# Mutating a helical minibinder against a rhodanese domain-containing protein

The target is a rhodanese domain-containing protein, or one domain of it, with this sequence: MNHSNDIKAREIKERLTNNELLNLLDVREKIEYHTHNIGGLNIPVGKLKESLEQLQWQYNDEIIVICSAGLRSETAKSILEQNGYQNVRNLTGGLLAIEKLQSI

The starting design is a 92-residue minibinder: SEEEERQRRFRKRLAQLQLEFLENKDIERFLRKGKEELERAIEETRGAPEEERRYYREMFLIILGDAIRFAKERGDKERVRELEREARELLQ

Computed backbone of the complex, before any changes:
């Protein structure tokens, strides 16, 4: 059950505030990433399967997948899990959820 | 909560359709199955606050955006116009 390991915006914000290095994978289109992002590696979800060698993370490393609202990153999580990655966490609510915390 | 569980199921079903679409490029199946999921979610939540149904429509708009992008890349201008009209109707 892959959403038992999902991650919420509050946890990500707290860990970044504590200067943790996170393995962030942003699966939005490049134009979206260049407009606004919170860092990490950007590979559009449609290119992810053919680009797995770019990740350079170990199969057991925590990987946090991100998109705007959590849908494309859910797809990305499935792709990664089908290819051996065992600790993939989808940001529930995407970058919009992080933006909501910052404005409140 | 029941709402969170319904939203999670919907998201996972759409994500599976998106995964299949990335493999087979079958835009029409992608849209048809996605719309079936949306209609089911709307029907299941007729008694819930409208905000929940708006969530499902917004998620489907992401699917529609992917389809529009794909149709544009193929040069299928008529299909792009049809899909953009559908997106506008969902936003009403």
């Amino acid at each position: 059950m892959n959403h038992s390991n999902d991650i919420k915006a509050r946890e990500i914000k707290e860990r970044l505030t504590n200067n943790e290095l996170l393995n962030l994978l942003d699966v939005r289109e490049k134009i979206e990433y260049h407009t606004h992002n919170i860092g990490g590696l950007n590979i559009p979800v449609g290119k992810l399967k053919e680009s797995l060698e770019q990740l350079q993370w170990q199969y057991n490393d925590e990987i946090i997948v991100i998109c705007s609202a959590g849908l494309r990153s859910e797809t990305a999580k499935s792709i990664l899990e089908q290819n051996g990655y065992q600790n993939v966490r989808n940001l529930t609510g995407g970058l919009l959820a992080i933006e909501k915390l910052q404005s409140i | 909560s029941e709402e969170e569980e319904r939203q999670r199921r919907f998201r996972k079903r759409l994500a599976q359709l998106q995964l299949e679409f990335l493999e087979n490029k079958d835009i029409e199946r992608f849209l048809r199955k996605g719309k079936e999921e949306l209609e089911r979610a709307i029907e299941e939540t007729r008694g819930a606050p409208e905000e929940e149904r708006r969530y499902y429509r917004e998620m489907f708009l992401i699917i529609l955006g992917d389809a529009i992008r794909f149709a544009k890349e193929r040069g299928d201008k008529e299909r792009v116009r049809e899909l953009e009209r559908e997106a506008r109707e969902l936003l009403q």

All structures and outcomes here are computed from predicted interfaces, and none is measured.

The binder meets the target through helices 1 and 3. Its Arg11, Leu14, Ile62 and Ile63 surround target Leu71. Binder Ala15 and Gln18 hydrogen-bond to target Thr75, while binder Leu19 rests on target Ile79 and binder Leu22 covers target Val45 and Gly46. Binder Lys12 and Glu23 form salt bridges with target Glu74 and Lys49, respectively. Binder Arg69 lies against target Glu29, near the similarly charged target Arg72.

Below, residues belong to the binder unless marked as the target's.

## Candidate 1

Scoring methionine in place of Leu14 and tryptophan in place of Leu19 suggests poorer binding than the starting design. The leucines touch target Leu71 and Ile79, respectively, and the candidate has no reliable placement. Tryptophan may be too bulky here, but neither mutation is tested alone.

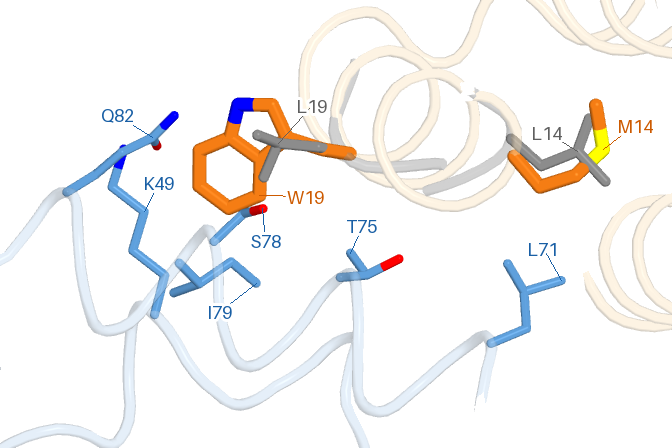
Trp19 and Met14 (orange) are overlaid on the earlier pose, with the old leucines in gray and target residues including Leu71 and Ile79 in blue. These views use one predicted model apiece and draw its polar contacts as dashes; the discussion ignores those that don't recur across predictions.

## Candidate 2

Computationally, a binder with glutamine in place of Leu19, asparagine in place of Leu22 and leucine in place of Arg69 binds far less favorably than the start. No dependable complex emerges. Polar amides are probably poor substitutes for the leucines covering target Ile79, Val45 and Gly46, though the change beside target Glu29 may also contribute.

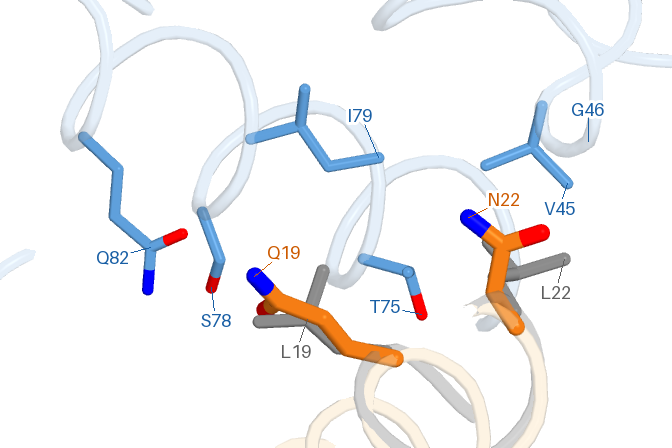
Asn22 and Gln19 are overlaid on the earlier pose, near target Val45, Gly46 and Ile79.

## Candidate 3

With lysine in place of Met59, methionine in place of Ala67 and alanine in place of Glu89, predicted binding deteriorates versus the start. Only Met59 originally reaches the target, grazing its Ala69 and Leu71, and the new arrangement is uncertain. A charge beside that nonpolar patch could be costly.

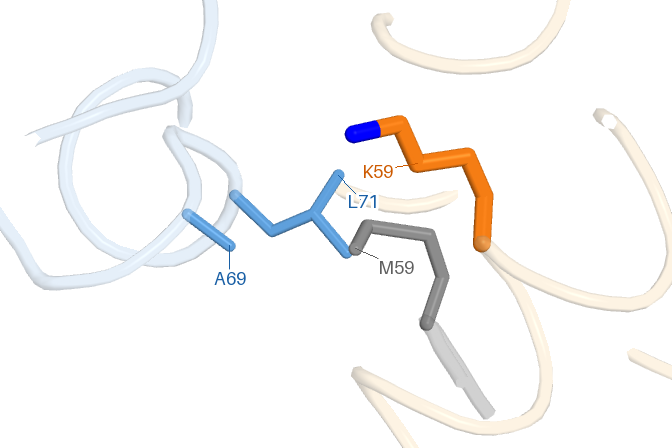
Lysine replaces Met59 near target Ala69 and Leu71.

## Candidate 4

Modelled binding with leucine in place of both Glu58 and Ala67 improves. Neither position holds a target contact before or after, and Leu22 loses its contact with target Val45, so the contacts do not explain the gain. Both leucines carry forward in the best design so far.

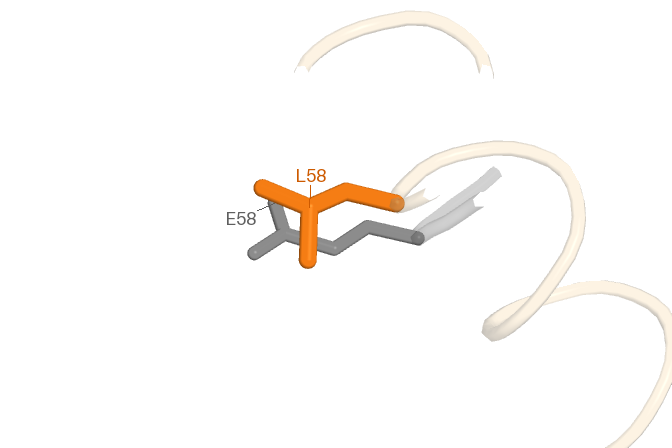
Leucine replaces Glu58, with no target residue close enough to draw.

## Candidate 5

Scoring isoleucine in place of Leu14, methionine in place of Gln18 and phenylalanine in place of Leu19 suggests much poorer binding than the best design so far. Ile14 only grazes target Leu71. Met18 reaches target Arg72 but gives up the hydrogen bond to target Thr75, and Phe19 extends to target Gln82. Arg11 and Arg69 lose their salt bridges to target Asp6 and Glu29. The added reach apparently fails to offset these losses.

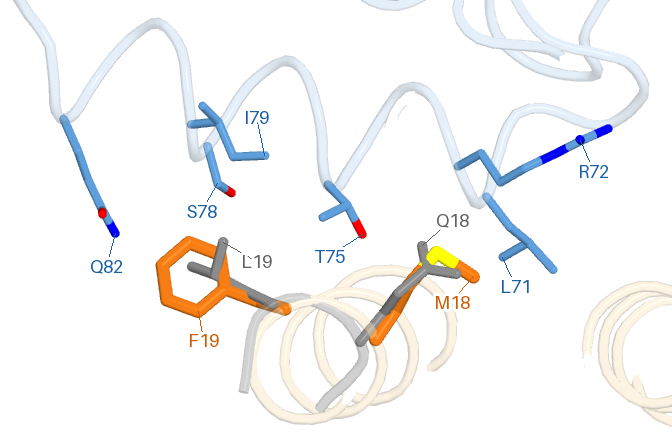
Phe19 and Met18 appear with target Arg72, Thr75, Ile79 and Gln82.

## Candidate 6

Computationally, a binder with glycine in place of both Lys12 and Met59 binds far less favorably than the best design so far. Its position on the target is unresolved. Glycine removes side chains that met target Glu74, Ala69 and Leu71, and its flexibility may loosen both interface helices.

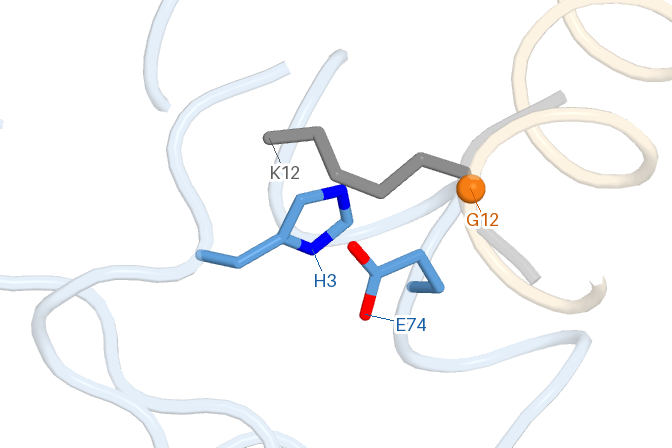
Glycine replaces Lys12 near target His3 and Glu74.

## Candidate 7

With valine in place of Leu14, aspartate in place of Arg69 and proline in place of Arg74, predicted binding deteriorates sharply. No trustworthy pose results, and each mutation is suspect. Valine has less reach toward target Leu71, aspartate could repel target Glu29 where arginine paired with it, and proline may distort helix 3.

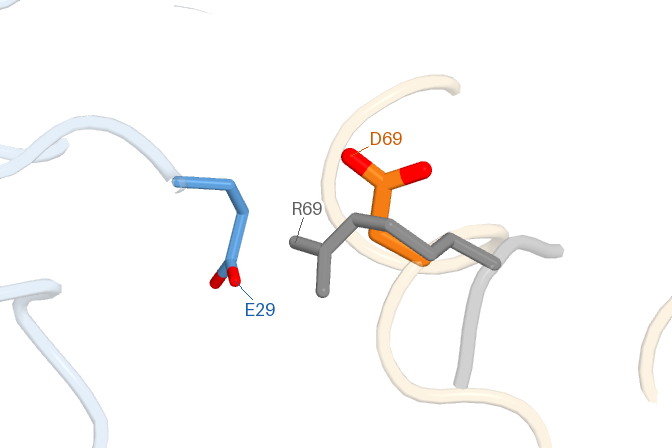
Aspartate replaces Arg69 beside target Glu29.

## Candidate 8

Modelled binding with leucine in place of Gln18, glutamine in place of Glu23 and valine in place of Ala87 improves. Position 18 gives up its hydrogen bond to target Thr75 and now lies against both that residue and target Arg72. Position 23 loses its salt bridge to target Lys49, while position 87 stays off the interface.

Elsewhere, Arg11 regains target Leu71, Leu22 regains target Val45, and Asp66 pairs with target Arg72. Together these contacts may outweigh the lost polar ones. All three mutations join the best design so far.

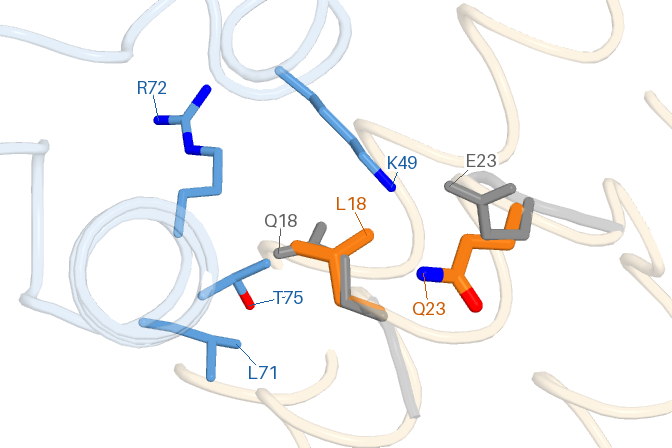
Leu18 and Gln23 appear with target Lys49, Leu71, Arg72 and Thr75.

## Candidate 9

Scoring isoleucine in place of Leu58 and alanine in place of Arg69 suggests much poorer binding. Position 58 remains out of contact. Alanine loses both the packing and the salt bridge with target Glu29, and Glu73 now sits near that same negative charge. Leaving target Glu29 uncovered is a plausible cost.

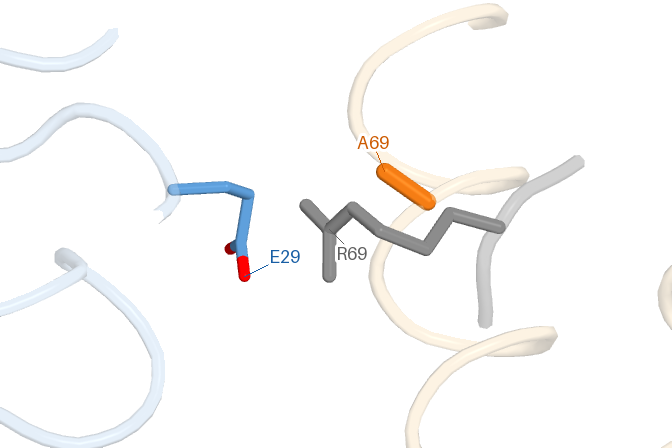
Alanine replaces Arg69 near target Glu29.

## Candidate 10

Computationally, a binder with glycine in place of Ala15, methionine in place of Leu58 and asparagine in place of Asp66 binds far less favorably than the best design so far. It cannot be placed with confidence. Glycine removes the methyl group nestled against target Glu74 and Thr75, and asparagine removes the charge that paired with target Arg72. Either could matter.

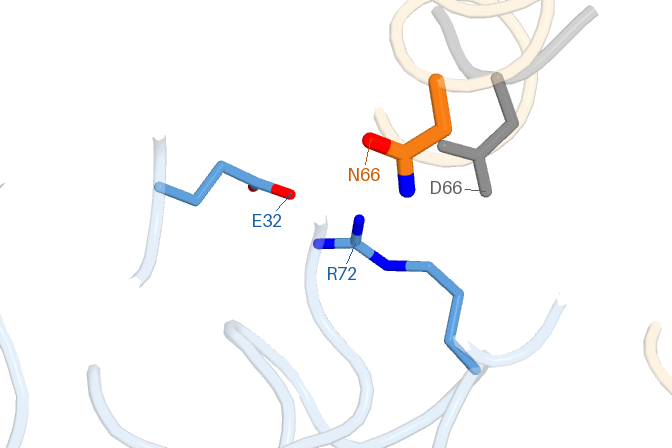
Asparagine in place of Asp66 is overlaid on the earlier pose, near target Glu32 and Arg72.

## Candidate 11

With leucine in place of Arg11 and alanine in place of Lys12, predicted binding deteriorates greatly. Leu11 touches target Leu71 and Glu74 but cannot reproduce arginine's salt bridges to target Asp6 and Glu74. Ala12 loses lysine's bridge to target Glu74 and merely brushes target His3. This acidic patch seems to need a positive partner.

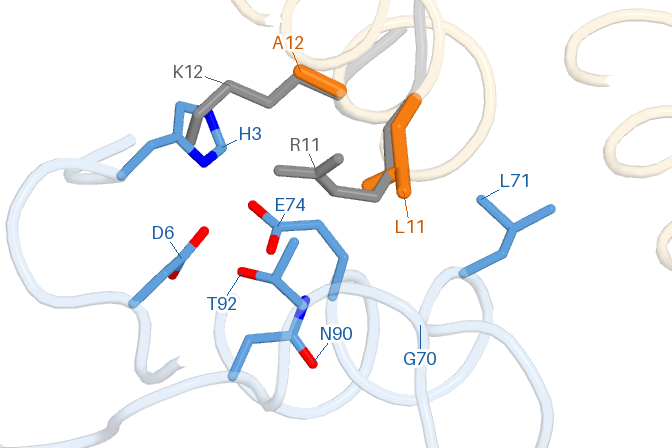
Leu11 and Ala12 appear with target His3, Asp6, Leu71 and Glu74.

## Candidate 12

Modelled binding with glutamine in place of Leu18, glutamate in place of Arg29 and leucine in place of Met59 holds about level. Gln18 recovers the hydrogen bond to target Thr75 but leaves target Arg72. Position 59 shifts from target Ala69 to target Leu71, and position 29 stays out of contact. These exchanges may roughly cancel, and the best design so far is unchanged.

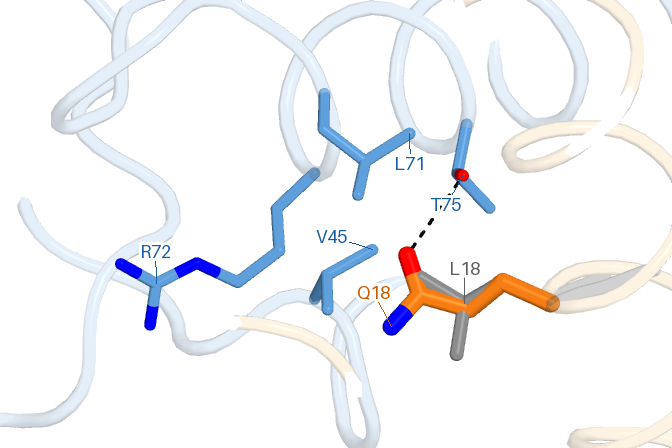
Glutamine replaces Leu18 near target Val45, Leu71, Arg72 and Thr75.

## Candidate 13

Scoring tryptophan in place of Leu22, leucine in place of Ile62 and aspartate in place of Ile63 suggests much poorer binding. The complex has no reliable geometry. Tryptophan may crowd target Val45 and Gly46, while aspartate would put a charge where isoleucine covered target Leu71. The mutation of Ile62, which only skimmed target Ala69, looks milder.

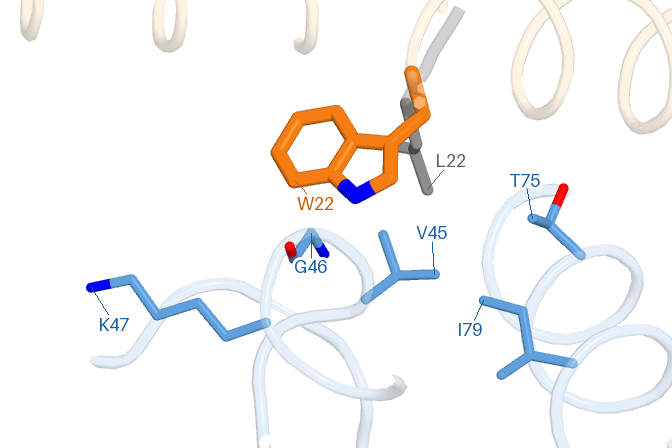
Tryptophan in place of Leu22 is overlaid on the earlier pose, near target Val45, Gly46 and Lys47.

## Candidate 14

Computationally, a binder with valine in place of Ile63, glutamine in place of Asp66 and valine in place of Arg69 binds far more favorably than the best design so far. Val63 keeps the contact with target Leu71. Gln66 trades the salt bridge with target Arg72 for hydrogen bonds to target Glu29 and Arg72, and also lies along that arginine. An amide both donates and accepts hydrogen bonds, which probably suits these opposite charges.

Val69 still covers target Glu29, without a salt bridge. Ile62 gains target Arg72 and Glu73 pairs with target Lys47, although Arg11 loses its salt bridges. The gain belongs to the mutations jointly, and all carry forward.

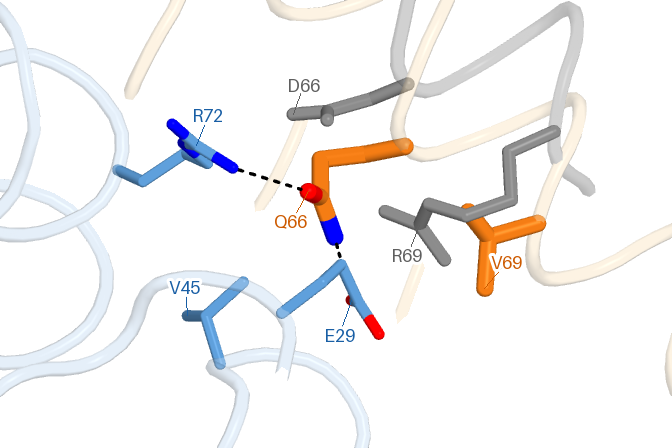
Gln66 and Val69 appear with target Glu29, Val45 and Arg72.

## Candidate 15

With threonine in place of Phe30 and glutamate in place of both Arg40 and Arg88, predicted binding deteriorates sharply. No convincing pose emerges. None of the original residues steadily touches the target, so contacts offer no explanation, though the binder's fold or overall charge might be involved.

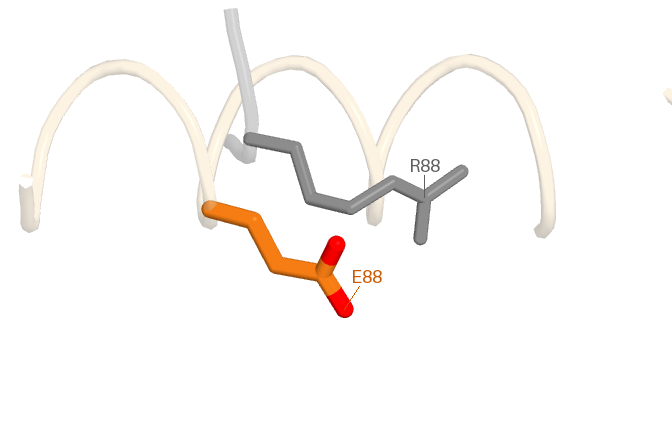
Glutamate in place of Arg88 is overlaid on the earlier pose, with no target residue close enough to draw.

## Candidate 16

Modelled binding with arginine in place of Gln66 and glutamine in place of Glu73 worsens greatly. The placement becomes uncertain. Arginine could repel target Arg72 where glutamine hydrogen-bonded to it, and neutral Gln73 cannot keep the salt bridge to target Lys47.

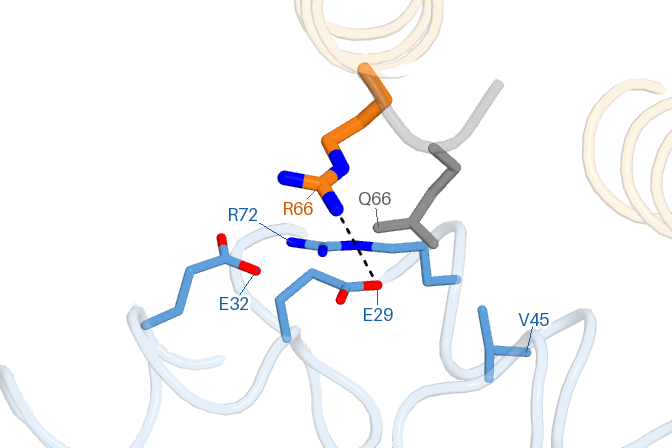
Arginine replaces Gln66 near target Glu29, Glu32 and Arg72.

## Candidate 17

Scoring methionine in place of Gln7 and proline in place of Gln66 suggests poorer binding. Position 7 has no lasting target contact in either form. Pro66 touches target Val45 and Arg72 but loses the hydrogen bonds to target Glu29 and Arg72. That loss, perhaps with strain in helix 3, is the likely cause.

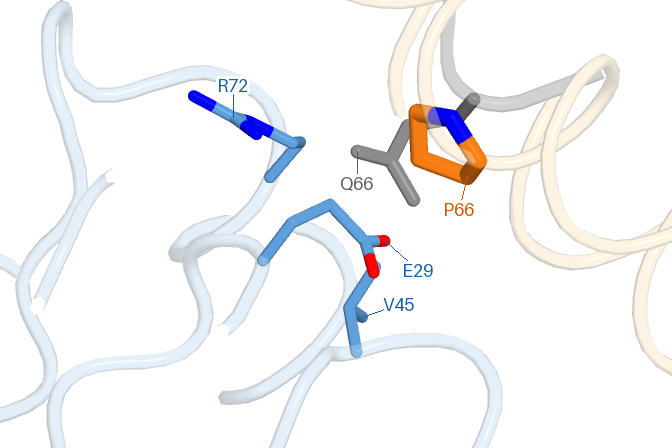
Proline replaces Gln66 near target Glu29, Val45 and Arg72.

## The final design

Candidate 14 is the best overall, with far better predicted binding than the start. It combines the mutations of candidates 4, 8 and 14: Leu18, Gln23, Leu58, Val63, Gln66, Leu67, Val69 and Val87.

Its sequence is: SEEEERQRRFRKRLAQLLLEFLQNKDIERFLRKGKEELERAIEETRGAPEEERRYYRLMFLIVLGQLIVFAKERGDKERVRELEREVRELLQ

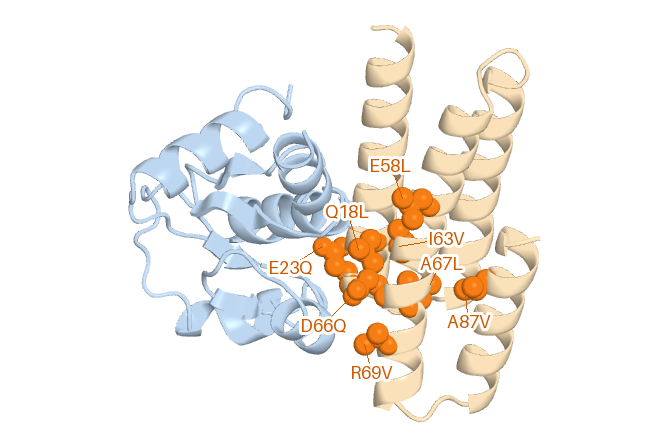
The final complex shows the target in pale blue and the binder in pale orange, with mutated side chains as orange spheres.

## What this target wants from a binder

The predictions favor a nonpolar center built from moderately sized side chains. Leu14, Met59 and Val63 surround target Leu71, Leu19 covers target Thr75, Ser78 and Ile79, and Leu22 covers target Val45 and Gly46. Small Ala15 fits against target Glu74 and Thr75, while position 18 appears to accept leucine or glutamine.

Around that center, they favor a positive partner for target Glu74, such as Lys12, and a glutamine at position 66 linking target Glu29 and Arg72. Val69 keeps target Glu29 covered, and Glu73 supplies a negative partner for target Lys47.

The predictions disfavor candidates with aromatic or polar residues at positions 19 and 22, charges at 59 or 63, loss of both positive charges at 11 and 12, or glycine or proline introduced into the interface helices. Because every candidate combines mutations, these preferences for individual positions remain inferences.